Side-chain swaps in a nanobody designed against a RelE/ParE family toxin

The target was a type II toxin-antitoxin system RelE/ParE family toxin from Chloroflexota: MYELRFLDAALDDLKRLDKGVARRVISRLDWLSVNFELLTPESLTGVLSDFYKFRVGDYRVIYQTLPEERIIIVHAIGHRRDIYRNG

The starting nanobody, numbered sequentially along its chain, was: EVQLVESGGGLVQPGGSLRLSCAASGVIYFMIYSGWFRQAPGKGREFVATHREIDGGSRTNYADSVKGRFTISRDNAGNSVYLQMNSLRAEDTAVYYCLFAISSSGALGDKYRYWGQGTQVTVSS

The predicted pose of the binder on its target:
């Protein structure tokens, strides 16, 4: 299983979410970390970045992995219409 | 900043009951994993019970030594966790610590989990 880590900005994103959404996002991320080796993650940009997205209802989690260390690093959490504004 | 305060410990006779409470100050509701651990004198901290929020409910887990006697619960707001301890035995004597954590995965750093300061439970005639 993979270990979850969060950039400070991602923790700030989490704290801005509605309570129910935040708890659901974290529950789904916990599931992702346990099951990651069995999954094919969804890339943001295959040639430009090692970033992936994870969908939780109308919300998206942007993350990166360190496969050798078995770490998932959460970079951003946001509503689908906001998370793609700059990208 | 999050701080955890345990309460409800004390002295009780064998066969008695206690209810431990752990209340969080600060933003804790996204920490879906919570639990109780205990440490007897001269021993390491050992697992007692955990509560994990999942979609549509929760999952609990207990150490074999406490199954059927102890019940963990968490309030709907998610800021407090409880341990109902029934049929107490001398071997339950320990300092009990509550825990809140973001997830069940791996060795987490201090910013991803919080420990309480502990409450003494003593079972003696």
């Amino acid at each position: 299983m993979y270990e979850l880590r969060f950039l400070d900005a991602a923790l700030d994103d989490l704290k801005r979410l509605d309570k129910g959404v935040a708890r659901r996002v974290i529950s789904r991320l916990d599931w992702l970390s346990v099951n990651f080796e069995l999954l094919t993650p969804e890339s943001l940009t295959g040639v430009l970045s090692d970033f992936y997205k994870f969908r939780v209802g109308d919300y998206r989690v942007i993350y990166q992995t360190l496969p050798e260390e078995r770490i998932i690093i959460v970079h951003a959490i946001g509503h689908r219409r906001d998370i793609y504004r700059n990208g | 900043e999050v701080q955890l305060v345990e309460s409800g410990g004390g002295l009780v006779q064998p066969g008695g009951s206690l209810r431990l409470s752990c209340a969080a100050s600060g933003v804790i509701y996204f920490m879906i994993y919570s639990g109780w651990f205990r440490q007897a004198p001269g021993k390491g901290r050992e697992f007692v019970a955990t509560h994990r929020e999942i979609d549509g409910g929760s999952r609990t887990n207990y150490a074999d030594s406490v199954k059927g006697r102890f019940t963990i619960s968490r309030d709907n707001a998610g800021n407090s966790v409880y341990l109902q301890m029934n049929s107490l035995r001398a071997e339950d004597t320990a300092v009990y610590y509550c825990l809140f954590a973001i997830s069940s995965s791996g060795a987490l750093g201090d910013k991803y989990r919080y420990w309480g300061q502990g409450t003494q439970v003593t079972v003696s005639s």

All structures and binding effects described here came from computation, and none was measured.

The first candidate carried I32->V, which shortened a branched hydrophobic side chain in the binder's CDR1. The starting design had no reliable placement on the target, so I32 had no known partners. The variant was predicted to bind about as well as before. It too lacked a dependable pose, and the starting design remained the parent sequence.

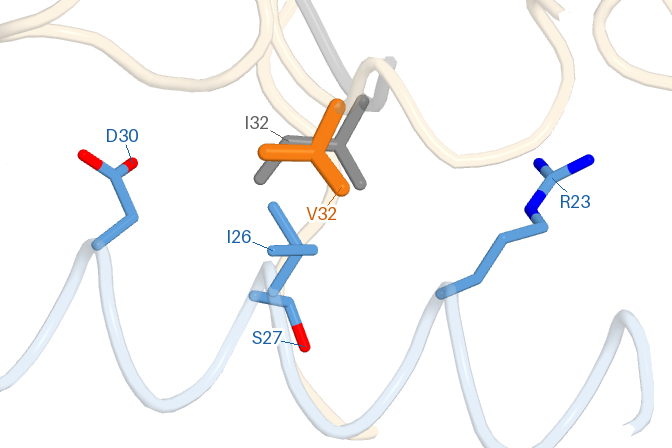
I32->V near target R23, I26, S27 and D30, with the old side chain gray, the new one orange and target residues blue. Here and below, any dashes link polar atoms that lie close in one sampled model; the description keeps to bonds found in a majority of the models.

Next came Y29->L in CDR1 and K111->L in CDR3, neither at a position with established contacts. Against the parent sequence, computed binding was worse. With the complex still undefined, the loss could not be traced to either leucine, and both were dropped.

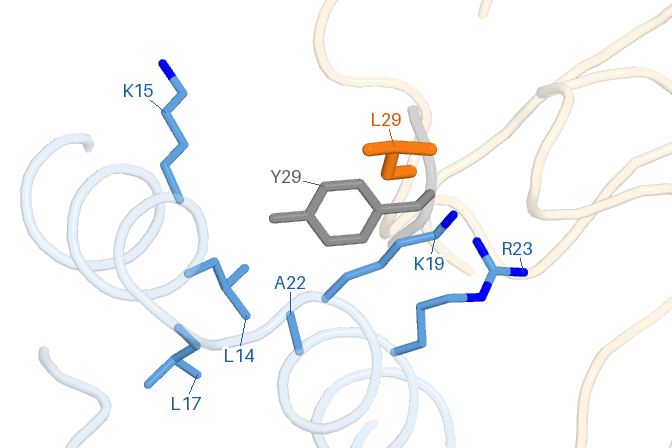
Y29->L near target L14, K15, K19, A22 and R23.

I32->R put a long, positive side chain in place of the isoleucine, whose partners were still unknown. Once it was in the sequence, predicted affinity was lower, and it was not kept. No trustworthy pose emerged, but the comparison with valine suggested that this position tolerated a smaller hydrophobe more readily than a large, charged group.

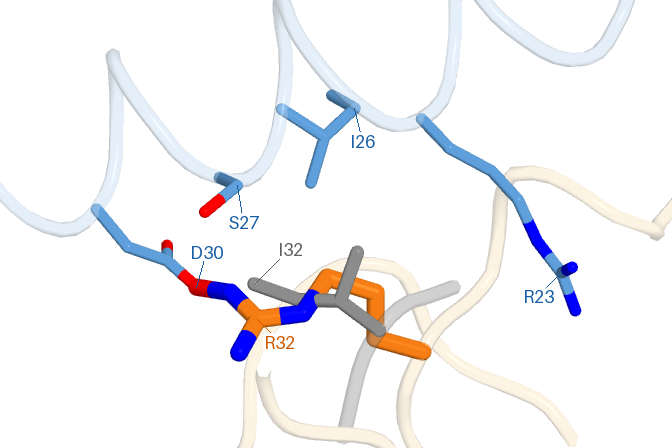
I32->R near target R23, I26, S27 and D30.

G106->S and K111->P changed two CDR3 residues, again without known contacts. With both applied, modelled binding was enhanced, and this candidate became the parent sequence. The nanobody now had a credible pose, in which S106 grazed target E3 and L4 while P111 made no lasting contact. Removing a glycine and adding a proline both restrict a backbone, so the pair may have helped organize the loop.

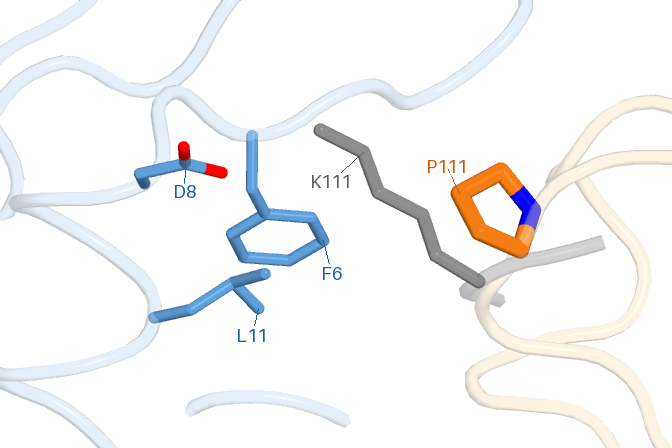
K111->P near target F6, D8 and L11.

D110->E lengthened an acidic CDR3 side chain that had no regular partner on the target. Predicted binding after the swap was improved, and it was carried forward. E110 had no such partner either, so the contacts did not explain the gain.

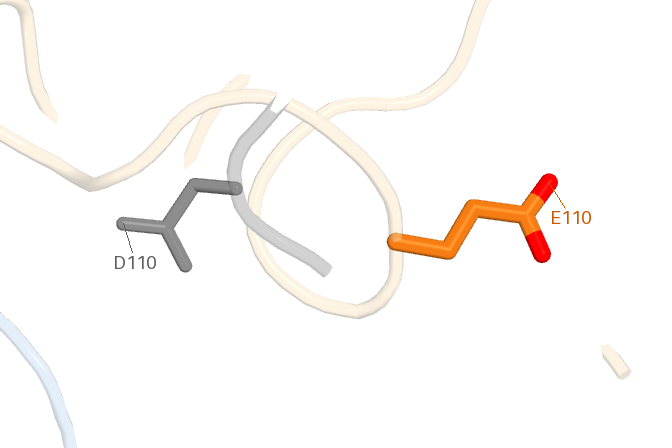
D110->E, with the old binder laid onto the new pose and no target residue close enough to draw.

Another candidate combined E53->W in CDR2 with Y112->E in CDR3. E53 had rested against target R23 and formed a salt bridge with it. Y112 had lain against R5 and F6 on a target strand and hydrogen-bonded to the backbone of F6. This variant was predicted to bind far worse and was discarded. It no longer had a reliable pose. Tryptophan cannot form the salt bridge and glutamate lacks the aromatic face, so either swap could have been responsible.

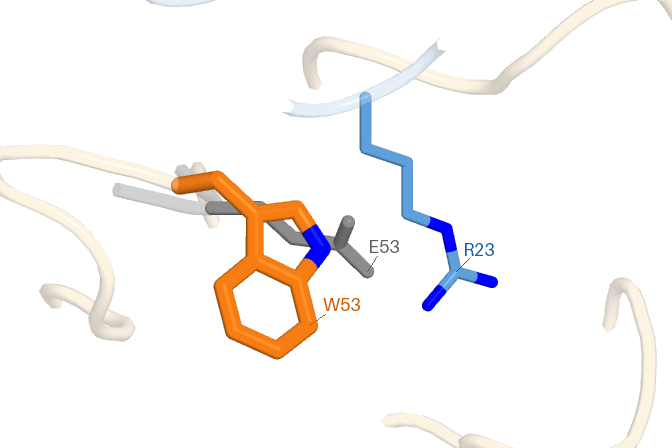
E53->W beside target R23, with the variant laid onto the earlier design's pose.

S34->T, in CDR1, and L108->R, in CDR3, replaced residues that did not consistently touch the target. Relative to the parent sequence, computed binding was better, and both were adopted. The new side chains also stayed clear of the interface, but binder V27 now leaned on target K15, and the backbone of binder A77 hydrogen-bonded to K19. The benefit may have come indirectly, from a shift in how the nanobody sat.

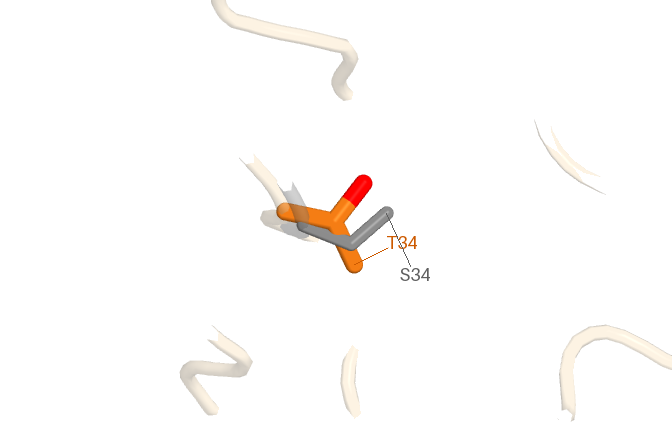
S34->T, with no target residue close enough to draw.

I32->P was then paired with A107->Y. In the parent sequence, I32 nestled against R23, I26 and S27 of a target helix. A107, in CDR3, lay against target E3 and R5 and shared a backbone-to-backbone hydrogen bond with L4. With these swaps in place, predicted affinity was much lower, and the pair was rejected. The pose became uncertain. Proline may have distorted CDR1, or tyrosine may have been too bulky where the two backbones met.

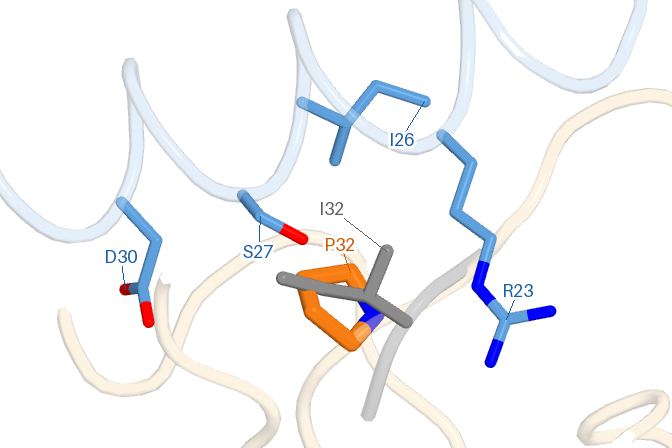
I32->P near target R23, I26, S27 and D30.

S104->L and S105->G removed neighboring hydroxyl groups from CDR3. Both serines had hydrogen-bonded to target D30, and the backbone of S105 had also bonded to D30 and to the backbone of L4. With the two applied, modelled binding was reduced, so the serines stayed. L104 reached D30 only through its backbone, and G105 kept only the bond to L4. Hydroxyls are good donors to a carboxylate, and their loss probably left D30 less well satisfied.

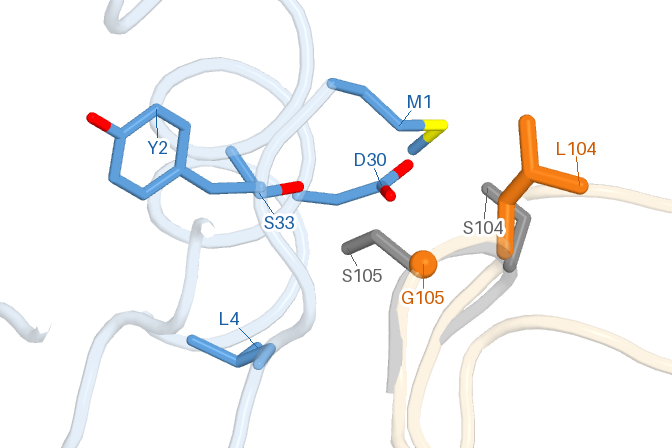
S104->L and S105->G near target Y2, L4, D30 and S33.

In CDR1, V27->T and F30->Y each added polarity. V27 had touched target K15, and F30 had pressed against L14 and K15. Binding after these swaps was computed to be essentially unchanged, and the parent sequence stood. T27 lost its hold on K15, while Y30 kept both of the ring's contacts. The aromatic contact thus appeared to tolerate a hydroxyl, and the contact at position 27 seemed dispensable.

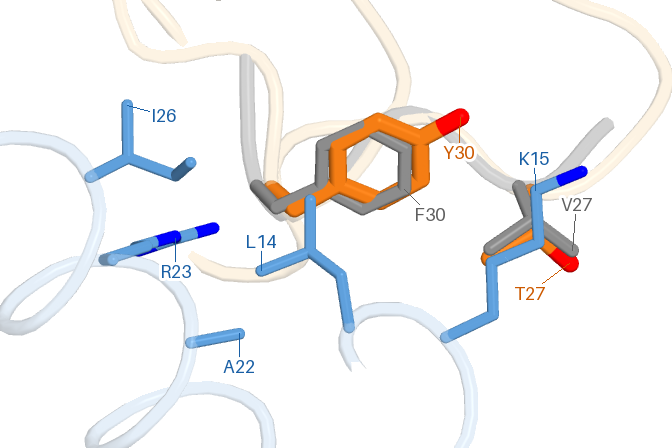
V27->T and F30->Y near target L14, K15, A22 and I26.

D55->G and Y112->G stripped away two side chains. D55, in CDR2, had only brushed target S27, whereas Y112 had covered R5 and F6 and bonded to the F6 backbone. The variant was predicted to bind much more weakly and was set aside. It could not be placed with confidence. Both candidates lacking Y112 had now lost the pose, which implicated the tyrosine, although neither had changed it alone.

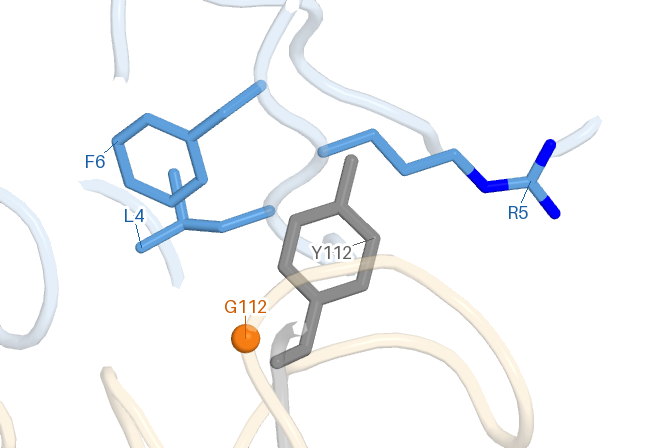
Y112->G near target L4, R5 and F6.

Y29->R and I32->R introduced two positive charges into CDR1. Y29 had hydrogen-bonded to the backbone of target K15 and L17, rested on K19 and A22, and bonded to R23 through its own backbone. I32 had sat against R23, I26 and S27. Compared with the parent sequence, computed binding was far worse, and neither swap was retained. No dependable pose remained. This target surface is rich in lysine and arginine, so charge repulsion plausibly compounded the loss of close packing.

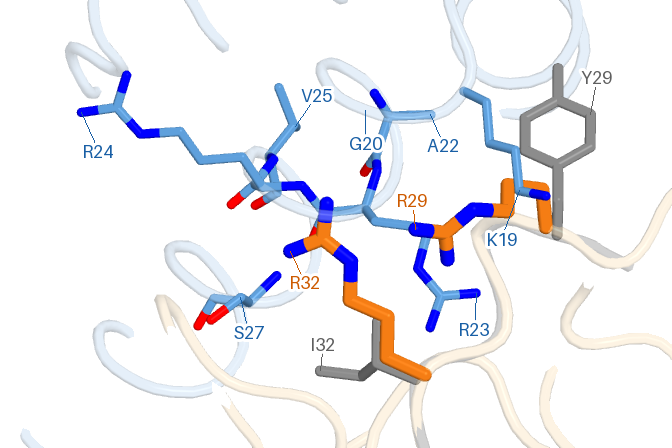
Y29->R and I32->R near target K19, A22, R23, R24 and S27, with the variant laid onto the earlier design's pose.

S105->A came together with S106->G, a return to the original glycine. S105 had bonded to target L4 and D30, and S106 had lightly touched E3 and L4. Once both were in the sequence, predicted affinity was lower, and they were dropped. A105 kept the backbone bonds but could not make the side-chain bond to D30, while G106 touched the target much as serine had. Binder I32 traded its R23 contact for D30, and S104 gained a backbone bond to D30. The missing hydroxyl at 105 was again a likely cost, though a looser loop may have contributed.

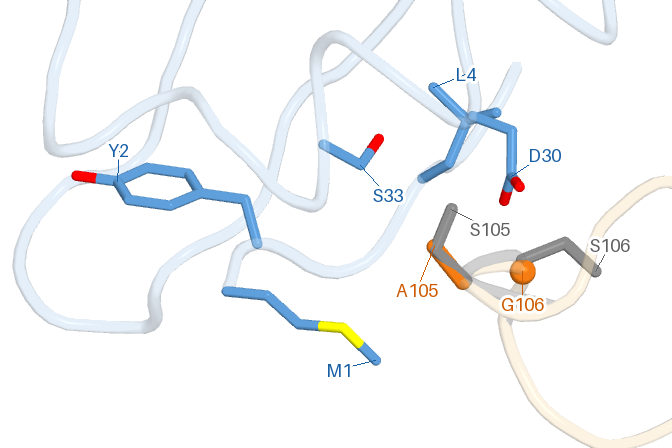
S105->A and S106->G near target Y2, L4, D30 and S33.

I32->L and A107->Q altered the residue on the target helix at R23, I26 and S27 and the one lying along the strand at E3, L4 and R5. With these applied, modelled binding was reduced, and the parent sequence was kept. L32 preserved the isoleucine's contacts, but Q107 merely skimmed E3. The backbone bonds from binder positions 105 and 107 to L4 vanished, as did the S105 backbone bond to D30 and the packing of E53 against R23. Binder R108 also came close to the like-charged target R5. The larger residue at 107 had probably pried CDR3 off the strand.

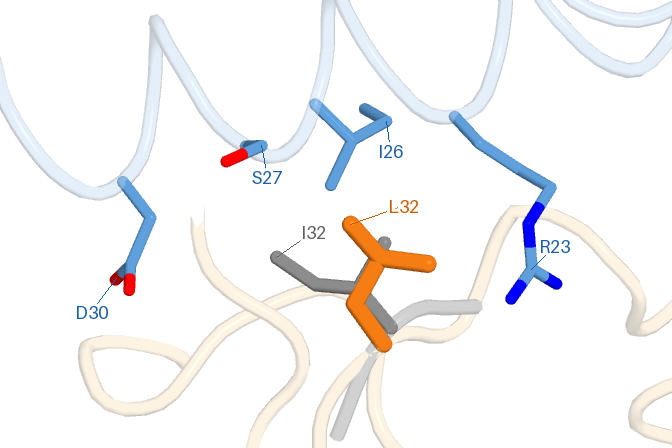
I32->L near target R23, I26, S27 and D30.

E53->D and I54->L were conservative changes in CDR2. E53 had both leaned on target R23 and paired with its charge, while I54 had only just reached S27. Predicted binding after the swaps was about the same, and they were not adopted. D53 held the salt bridge without the packing, L54 still grazed S27, and binder D55 gained contact with target R24. The negative charge at 53 seemed to matter more than the length of its side chain.

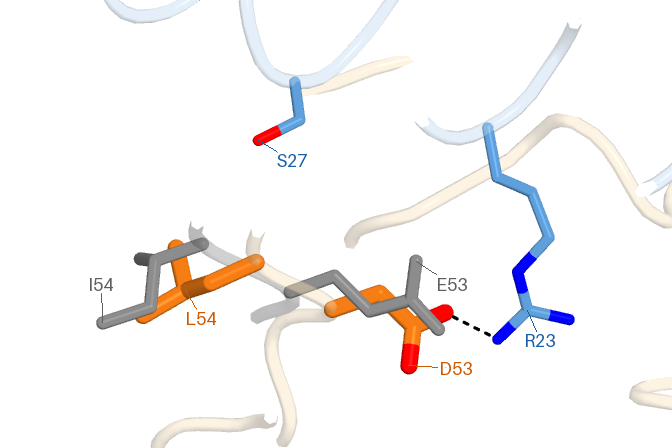
E53->D and I54->L near target R23 and S27.

I32->L returned alongside S58->T in CDR2. I32 had been seated on target R23, I26 and S27, and S58 had no persistent contact. This variant was predicted to bind better and became the parent sequence. L32 occupied the same patch, and T58 stayed off the target. Binder R52 gained a salt bridge to target D30, while the V27 contact with K15, the Y29 bond to L17 and the E53 packing on R23 lapsed. Neither swap could be credited alone, but the result made A107->Q the likelier cause of the earlier loss.

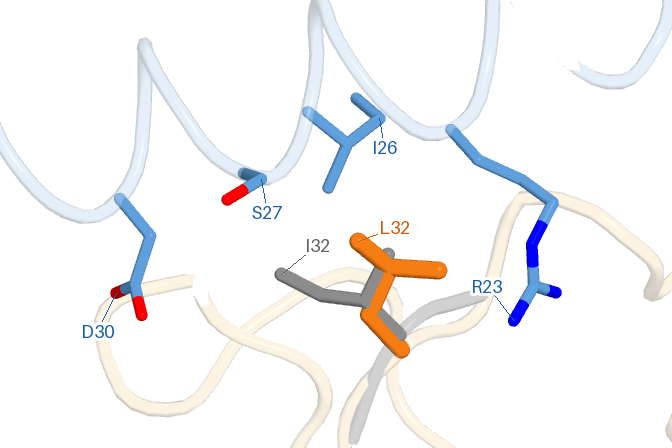
I32->L beside target R23, I26, S27 and D30.

F30->E and S105->D placed acids in CDR1 and CDR3. F30 had lain against target L14 and K15, and S105 had hydrogen-bonded to D30, S33 and the L4 backbone. Against the parent sequence, computed binding was far worse, and both were discarded. The pose was no longer reliable. Glutamate would be a poor partner for the nonpolar L14, and aspartate at 105 would face target D30 with a like charge.

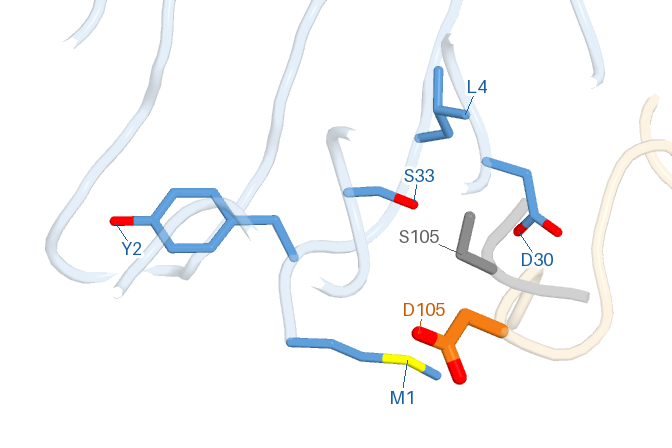
S105->D near target L4, D30 and S33, with the variant laid onto the earlier design's pose.

D55->R reversed a charge in CDR2, and I102->L reshaped a hydrophobe in CDR3. The backbone of D55 had bonded to target S27, and I102 had sat against F6 and I26. With both in the sequence, predicted affinity fell sharply, and they were rejected. L102 kept both partners, but R55 left the interface. Binder Y29 lost target A22 and S105 lost S33, losses apparently not offset by a new bond from binder N76 to K19 or the restored contacts of Y29 with L17 and E53 with R23. Arginine may have been repelled by nearby target arginines, although a poorer fit of leucine could not be excluded.

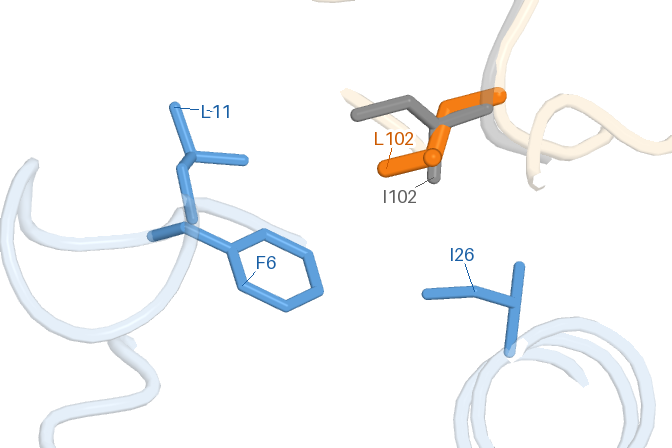
I102->L near target F6, L11 and I26.

M31->F in CDR1 and G109->T in CDR3 changed two residues without stable target contacts. With them applied, modelled binding was enhanced, and both were kept. Neither new residue engaged the target. Binder F30, however, reached target I26, V27 regained K15, and S103 took over from S104 in hydrogen bonding to D30. The swaps may have helped by adjusting how the loops presented their other residues.

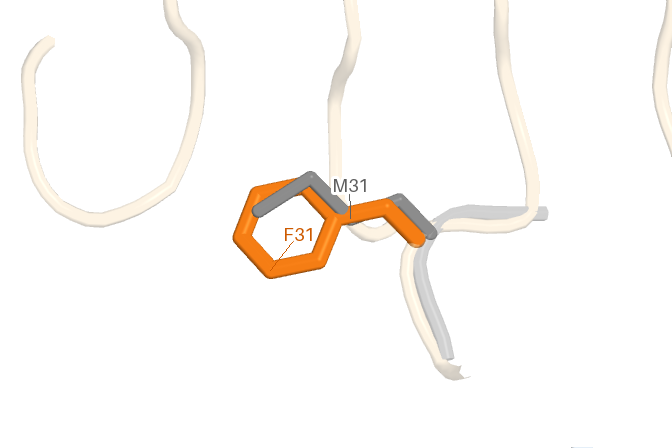
M31->F, with no target residue close enough to draw.

That candidate was the best overall, with a confidently modelled interface and far better predicted binding than the start. It carried M31->F, I32->L, S34->T, S58->T, G106->S, L108->R, G109->T, D110->E and K111->P.

Its sequence was: EVQLVESGGGLVQPGGSLRLSCAASGVIYFFLYTGWFRQAPGKGREFVATHREIDGGTRTNYADSVKGRFTISRDNAGNSVYLQMNSLRAEDTAVYYCLFAISSSSARTEPYRYWGQGTQVTVSS

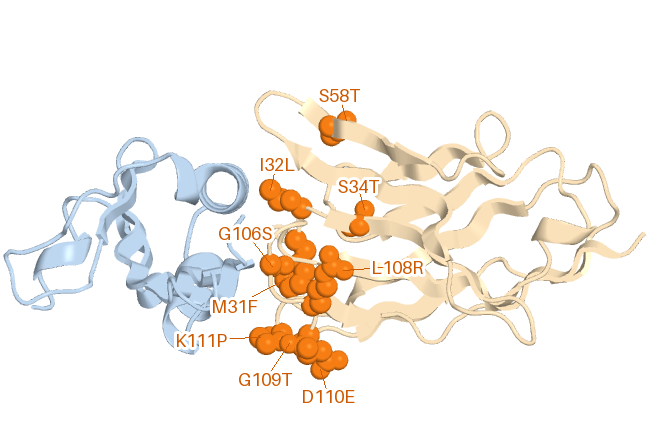
The whole final complex, with the target pale blue, the binder pale orange and side chains that differ from the start as orange spheres.

The predictions favored a binder that engaged both the target's helical face and its neighboring strand. On the helical side, they favored aromatic residues at binder positions 29 and 30, against target L14, K15, K19 and A22, and a branched hydrophobe at 32, against R23, I26 and S27. Acids at 53 and 55 suited target R23 and R28, with which they formed salt bridges in the final model. In CDR3, the favored arrangement had I102 against target F6 and I26, serines at 103 and 105 bonding to D30, and a small residue at 107 that let the backbone pair with L4. Y112 covered R5 and F6, and P111 came to rest on L11.

The predictions disfavored candidates with positive charge at 29, 32 or 55, proline at 32, acids at 30 and 105, bulk at 107, or loss of the 105 hydroxyl or the 112 ring, though most of these changes were tested only in pairs. Most of the retained swaps lay outside direct contact, suggesting that this target favored keeping the contact chemistry intact while tuning the loops that presented it.